Scientist: The target is a bacterial DUF5348 domain-containing protein: MQPLLQPLRIPAGWLVQYNNGLYEIDPNPELVPEADGWWIFKEDMLTLWHERHNRLLDVGWYPEGNLEEGHYGLVMYEGDFTGELLYEFKTRDRTVLVAEIERLLWEVSCT

The starting nanobody, numbered sequentially along its chain, is: QVQLQESGGGLVQAGGSLRLSCAASGSFSGRTITGWYRQAPGKQRELLASIIPRMPPKYADSVKDRFTISRDNAKNTVYLQINSLKPEDTAVYYCNSIRVGSYGIKEEYWGQGTQVTVSS

Co-folded model of the target and the binder:
Amino acid sequence: MQPLLQPLRIPAGWLVQYNNGLYEIDPNPELVPEADGWWIFKEDMLTLWHERHNRLLDVGWYPEGNLEEGHYGLVMYEGDFTGELLYEFKTRDRTVLVAEIERLLWEVSCT
Amino acid sequence: QVQLQESGGGLVQAGGSLRLSCAASGSFSGRTITGWYRQAPGKQRELLASIIPRMPPKYADSVKDRFTISRDNAKNTVYLQINSLKPEDTAVYYCNSIRVGSYGIKEEYWGQGTQVTVSS
Repeated sequence: MQPLLQPLRIPAGWLVQYNNGLYEIDPNPELVPEADGWWIFKEDMLTLWHERHNRLLDVGWYPEGNLEEGHYGLVMYEGDFTGELLYEFKTRDRTVLVAEIERLLWEVSCT
Repeated sequence: QVQLQESGGGLVQAGGSLRLSCAASGSFSGRTITGWYRQAPGKQRELLASIIPRMPPKYADSVKDRFTISRDNAKNTVYLQINSLKPEDTAVYYCNSIRVGSYGIKEEYWGQGTQVTVSS
């Protein structure tokens, strides 16, 4: 049974380039079997692109599959992955991550 | 460790076309940037085209109406179709592969290059 994707409030202007890896599951080793960490907590979680401002927001879990010691990585680039790294944030807390994602999305949309 | 091997270069008359290939020894991941560059004698290496994860392909303005990049992940191969060739396109053409890792860390690999020579 595949877990549900994390709901996000995405303001206008952002395009969803990939949203097939950020699940509504906390990274709790006592609740998530170790065998499931490799497919639930992956580097490829969420990628959004704001065309007008040319900003790429990307989320992944690092190191991939390492539920015990990994973390969500949230980054913002100018343009795409080859551009300037404008922002970097890491956390193990999914609620903190979602808040920070939505804050950044709104900030770019209001600029 | 990824090894890249270009092929498909050669001598062609102006106005002609070539299809360059870049075979990789390993699979391209969803976080792999692949691209084509060229370097003419006495000039700096320039980016021509790239396939960037989750994004449309990018092209240098000088070639965007004549060159097309593509990738066949099943064959671990990146292609560059180069049309309407001009003598100033004469150069060694290189492919590269960049792995985007955690915290923006990148591993970068280059092929050995393939010569393209355009006669007038």

Colleague: All structures and binding outcomes here are computed predictions, not measurements.

Scientist: The first round changes the binder by M55->W/R99->K/S102->R. M55 rests against target W49 and D80, R99 pairs with E43, and S102 touches Y62. Does this improve binding?

Colleague: No, predicted binding is far worse. No reliable complex emerges, and the three changes can't be judged separately.

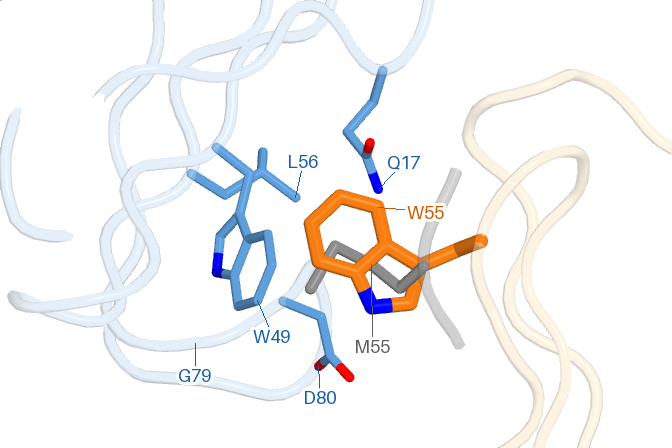
M55->W near target W49 and D80, with the old side chain gray, the new one orange and target residues blue. Here and below, any dashes link polar atoms that lie close in one sampled model; the text follows the consensus of the predictions, so the two can differ.

Scientist: CDR1's G30 only grazes target D44. How does G30->H fare?

Colleague: Better in the predictions, so it becomes the template. H30 lies against target Q17, Y18 and D44, hydrogen-bonding to T47 and, through its backbone, to Q17. The polar ring probably fills space that glycine leaves empty.

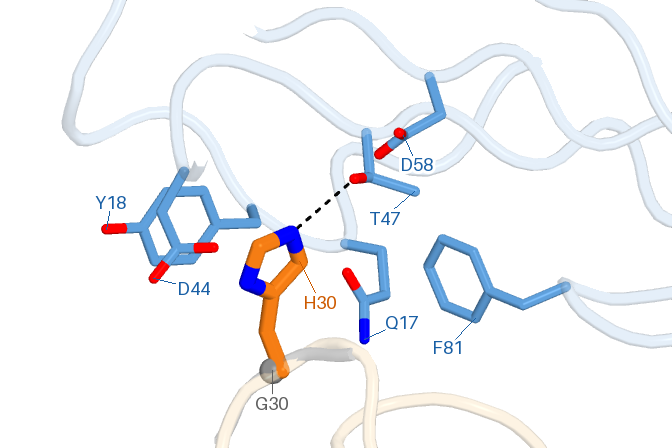
G30->H near target Q17, Y18, D44 and T47, with the old binder laid onto the new pose.

Scientist: Next door, R31 forms salt bridges with target D44 and D58, hydrogen-bonds to Y62 and the E43 backbone, and touches F81. Would R31->Q strengthen binding?

Colleague: No, it is predicted to weaken greatly, with no dependable pose. Glutamine can hydrogen-bond but lacks the positive charge this acidic patch likely needs.

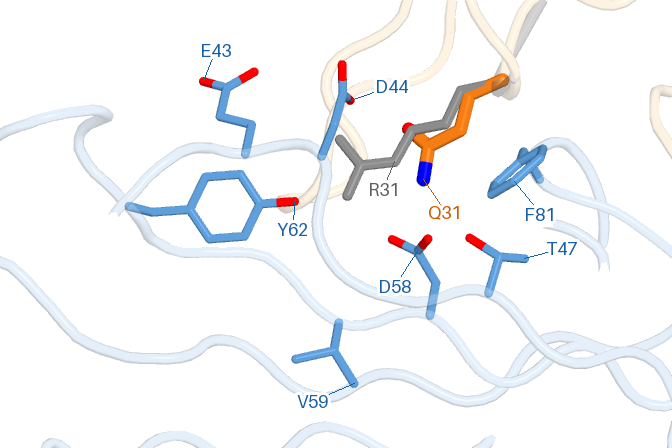
R31->Q laid onto the earlier pose, near target E43, D44 and D58.

Scientist: In CDR2, R54 touches target Q17 and hydrogen-bonds to its backbone. Does R54->N help?

Colleague: No, predicted binding stays about the same, and the template keeps arginine. Asparagine makes both contacts too, suggesting that the charge matters little here.

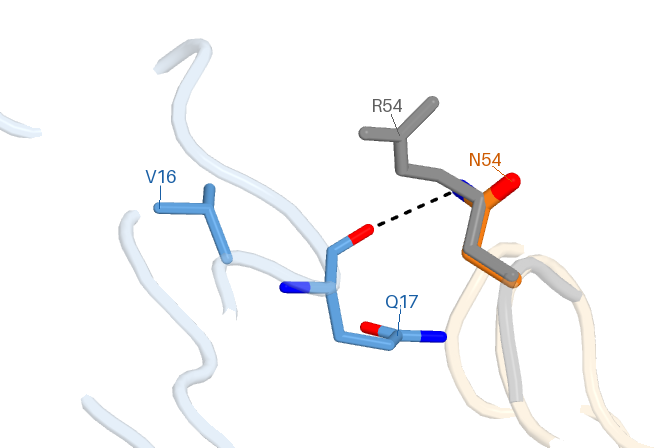
R54->N beside target V16 and Q17.

Scientist: CDR3's K106 just brushes target T82. How does K106->L compare?

Colleague: About equally in the model, so it isn't kept. Leucine only skims target F81 and T82, probably burying too little surface to matter.

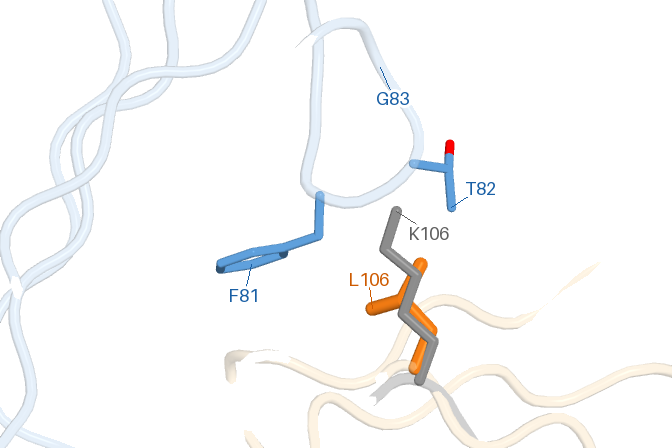
K106->L beside target F81 and T82.

Scientist: If R31->Y replaced the arginine bridging target D44 and D58, would binding get stronger?

Colleague: No, it is expected to be much weaker, and no convincing complex forms. A bulky neutral ring seems a poor partner for two carboxylates.

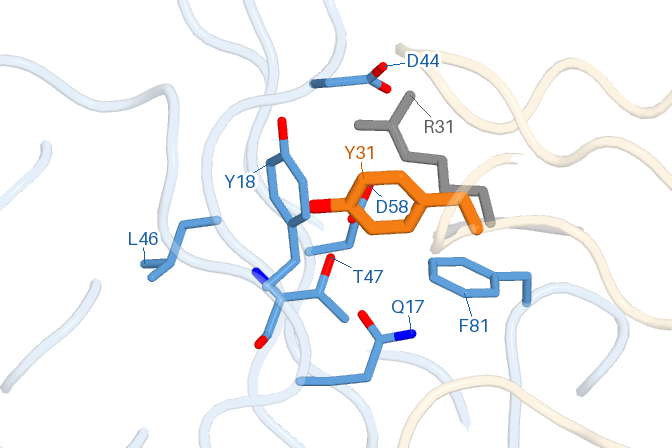
R31->Y laid onto the earlier pose, near target D44, D58 and F81.

Scientist: Does K106->T, at that light contact with target T82, improve binding?

Colleague: No, predicted binding is worse. Threonine makes no lasting contact. Elsewhere, binder R54 loses its hydrogen bond to target Q17, while binder S102 gains bonds to target D58 and Y62. These mixed shifts don't clearly explain the decline.

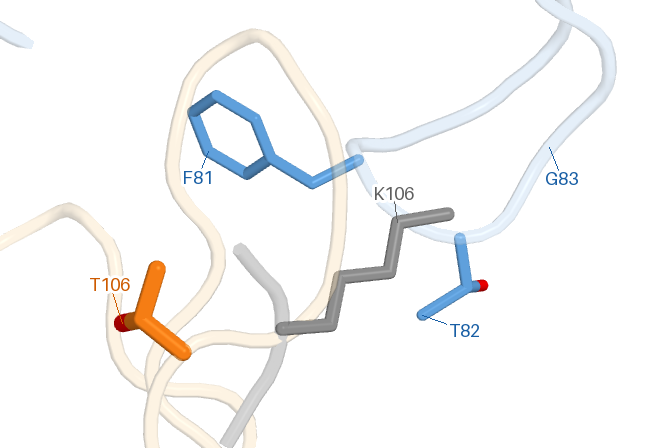
K106->T near target F81 and T82.

Scientist: R31 touches target F81 as well as the acids. How does R31->L fare?

Colleague: Far worse, with no trustworthy pose predicted. Leucine could suit a phenyl ring, but offers the acids neither charge nor side-chain hydrogen bonds, which likely matters more.

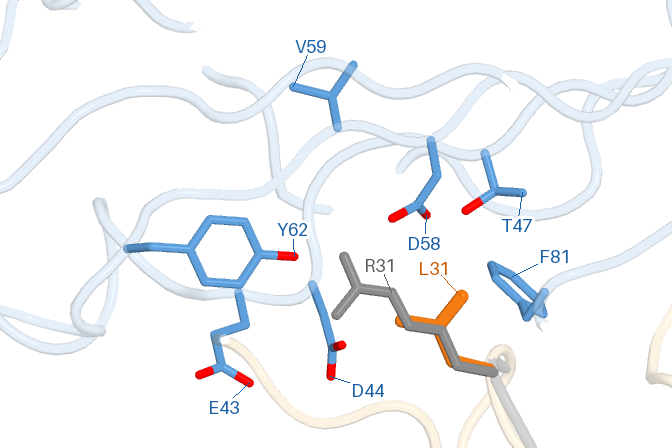
R31->L laid onto the earlier pose, near target D44, D58 and F81.

Scientist: P56 in CDR2 sits against target W49. Would P56->V tighten binding?

Colleague: No, modelled binding drops sharply, without a settled pose. Valine is also nonpolar, so proline's ring shape or its restraint on the loop may be what counts.

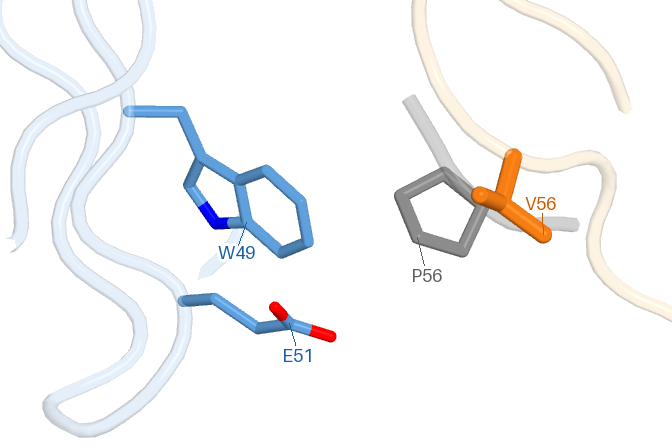
P56->V near target W49 and E51.

Scientist: Take H30->Y/P56->A/I98->P. H30 contacts target Q17, Y18, D44 and T47, P56 meets W49, and I98 grazes T82. Is binding better?

Colleague: No, it is predicted to be far worse, with no credible complex. Two contact residues change and a proline enters CDR3, so any of the three could be responsible.

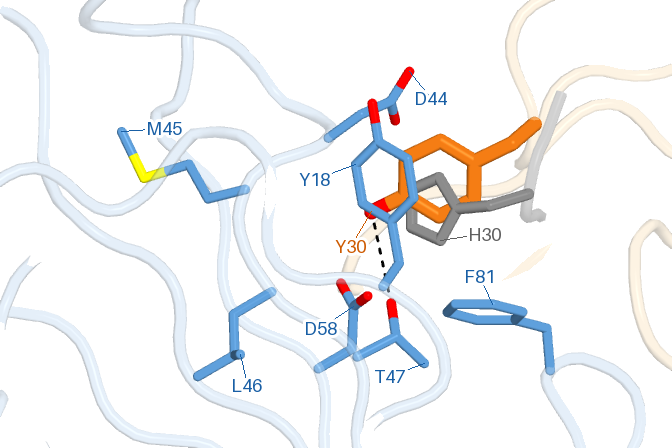
H30->Y near target Y18, D44 and T47.

Scientist: How does R31->H fare in place of the salt bridges to target D44 and D58?

Colleague: Far worse in the predictions, again without a reliable pose. Histidine is shorter and mostly uncharged at neutral pH, so it probably can't replace them.

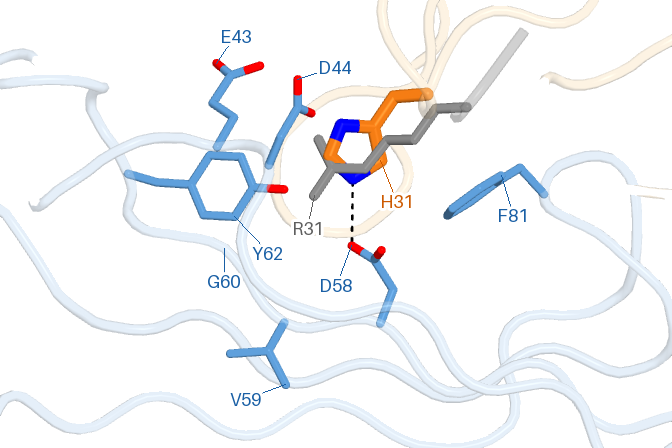
R31->H near target E43, D44 and D58.

Scientist: H30 hydrogen-bonds to target Q17 and T47 and touches Y18 and D44. Would H30->W bind more strongly?

Colleague: No, predicted binding weakens greatly. Tryptophan keeps only the D44 contact, and binder R31 loses its hold on target F81 and the E43 backbone. The larger ring apparently doesn't fit where histidine does.

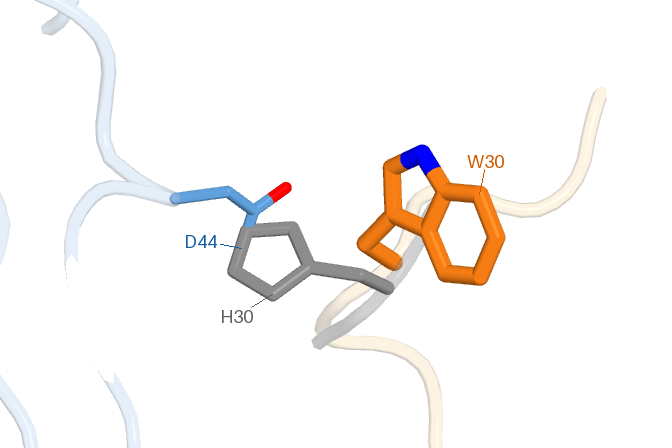
H30->W beside target D44, with the old binder laid onto the new pose.

Scientist: Does R31->Y/V100->L/Y103->W help? R31 engages the target's acids, V100 leans on target F81, and Y103 brushes Y62.

Colleague: No, computed binding is far worse, and no dependable pose appears. R31->Y does that alone, so this says little about the other two.

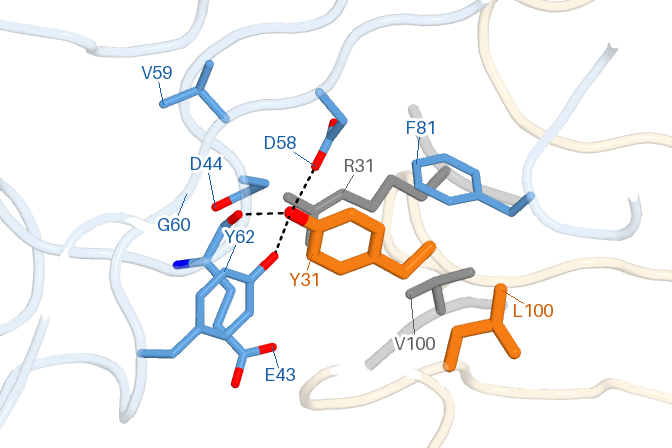
R31->Y/V100->L near target D44, D58, Y62 and F81.

Scientist: How about I52->V/P56->K/Y103->W? I52 touches target D80, P56 meets W49, and Y103 skims Y62.

Colleague: It fares far worse, with no convincing complex predicted. Losing the proline is a plausible cause, given P56->V, but this round doesn't isolate it.

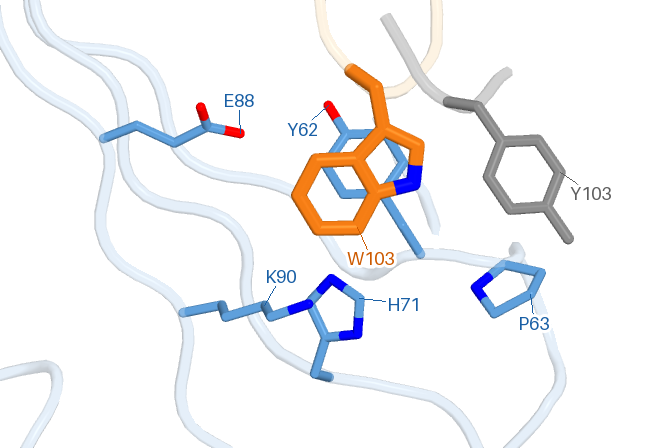
Y103->W laid onto the earlier pose, near target Y62, H71, E88 and K90.

Scientist: If Y103->N replaced that glancing contact with target Y62, would binding strengthen?

Colleague: Yes, it is predicted to, and this becomes the template. N103 nestles against target Y62 and hydrogen-bonds to it, though binder R31 loses its own bond there. Binder S102 also gains contact with target E43 and G60. The smaller side chain may let CDR3 settle closer.

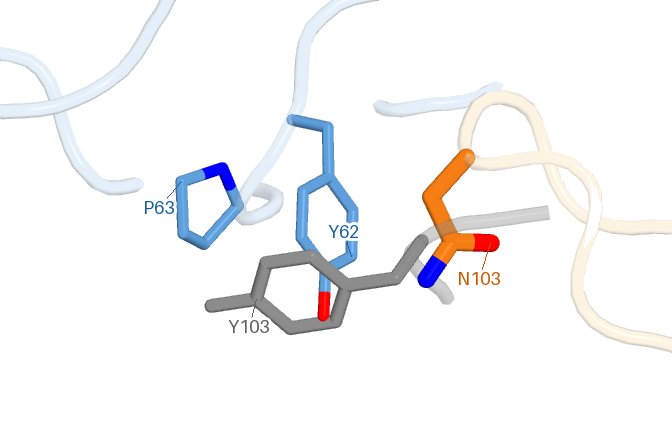
Y103->N beside target Y62 and P63.

Scientist: In this template, R31 still contacts target E43, D44, D58 and F81. Does R31->Y improve binding here?

Colleague: No, predicted binding is again far worse, without a reliable pose. The altered CDR3 apparently can't make up for the missing charge.

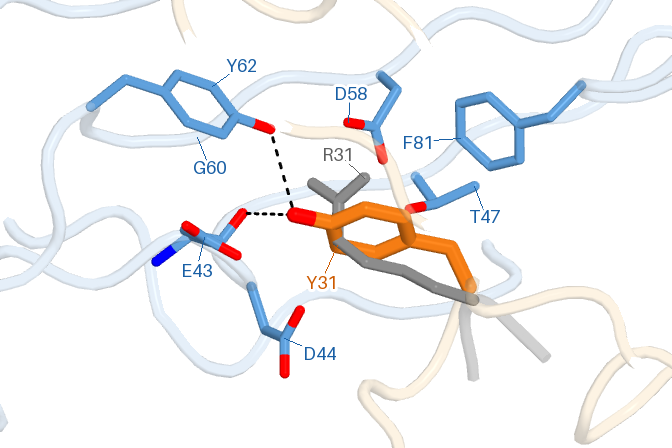
R31->Y near target E43, D44, D58 and F81.

Scientist: How does R31->K/I52->L/S102->D fare? R31 bridges target D44 and D58, I52 touches D80, and S102 meets E43 and G60 and hydrogen-bonds to the W61 backbone.

Colleague: Better in the model, and all three enter the template. K31 keeps the salt bridge to target D58, loses the one to D44, and hydrogen-bonds to Y62 and the E43 backbone. L52 rests on target F81. D102 pairs with target K90 and hydrogen-bonds to H71, despite lying near the like-charged E88. Binder N103 switches its hydrogen bond from target Y62 to K90. Keeping one charge pair while adding another may help, but no single change can take the credit.

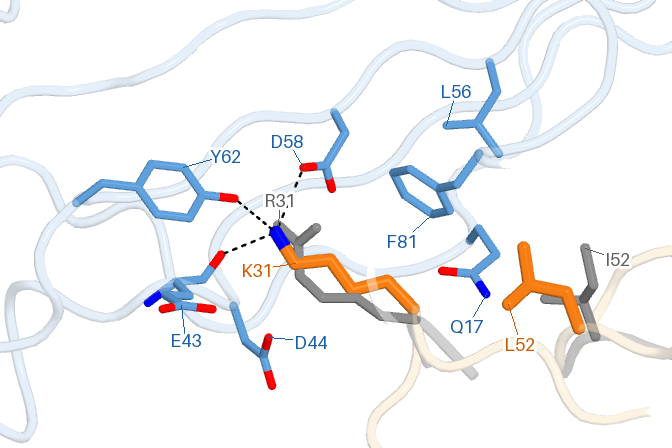
R31->K/I52->L near target E43, D44, D58 and F81.

Scientist: Binder K58 forms a salt bridge with target D80. Would K58->Q strengthen binding?

Colleague: No, it is expected to weaken greatly. Glutamine hydrogen-bonds to target N54 instead, and binder D102 loses its pairing with target K90. Binder S50 gains a hydrogen bond to target D80, but that seems a poor substitute for the charge.

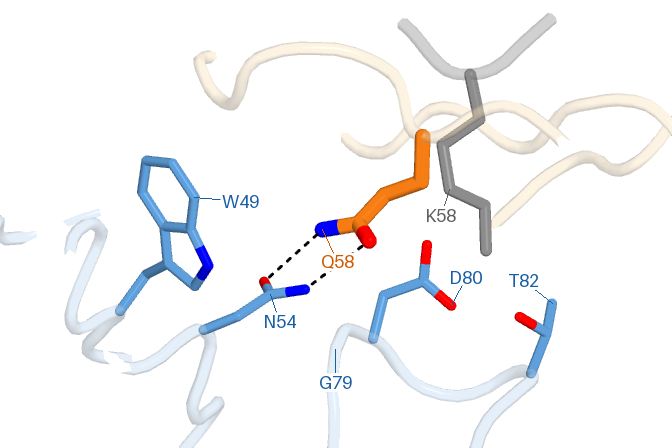
K58->Q near target N54 and D80.

Scientist: N103 hydrogen-bonds to target K90. Does going back with N103->Y improve binding?

Colleague: No, predicted binding is far worse. Tyrosine still hydrogen-bonds to target K90 and also lies against it and E88, so the contacts don't explain the drop. Both direct comparisons nevertheless favor asparagine.

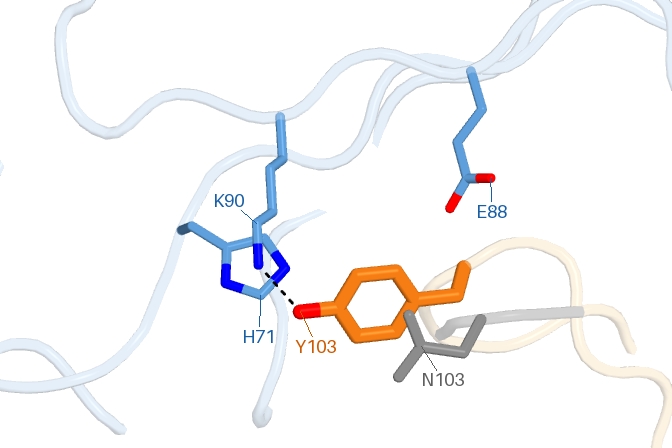
N103->Y near target H71, E88 and K90.

Scientist: Which design is best overall?

Colleague: The one carrying G30->H/R31->K/I52->L/S102->D/Y103->N. Its modelled interface is confident, and it is predicted to bind far better than the start: QVQLQESGGGLVQAGGSLRLSCAASGSFSHKTITGWYRQAPGKQRELLASILPRMPPKYADSVKDRFTISRDNAKNTVYLQINSLKPEDTAVYYCNSIRVGDNGIKEEYWGQGTQVTVSS

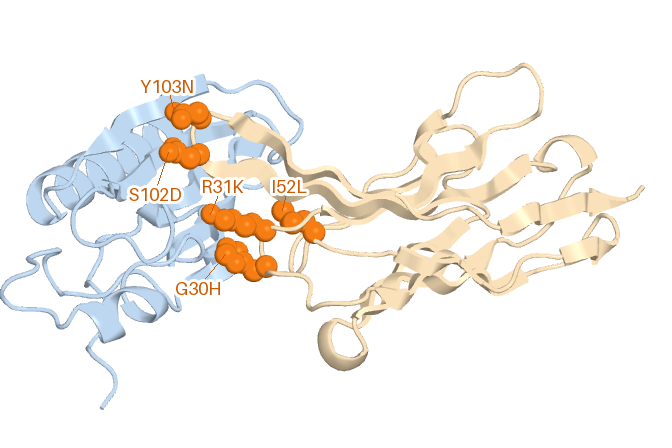
The whole final complex, with the target pale blue, the binder pale orange and side chains that differ from the start as orange spheres.

Scientist: So what does this target want from a binder?

Colleague: The predictions favor positive charges facing its acids: arginine or lysine at binder position 31 by target D58, and lysine at 58 by target D80. Binder R99 also pairs with target E43 and D44, though it is never changed alone. They favor histidine at 30, fitted among target Q17, Y18, D44 and T47, proline at 56 against target W49, and compact, polar asparagine at 103.

In the best model, binder I33, L52 and V100 give target F81 nonpolar partners, and binder D102 pairs with target K90, though their individual worth is unresolved. Binder position 54 accepts asparagine and 106 accepts leucine, both without predicted gain. The predictions argue against neutral residues at 31, glutamine at 58, tryptophan at 30, replacing the proline at 56, tyrosine at 103 and threonine at 106.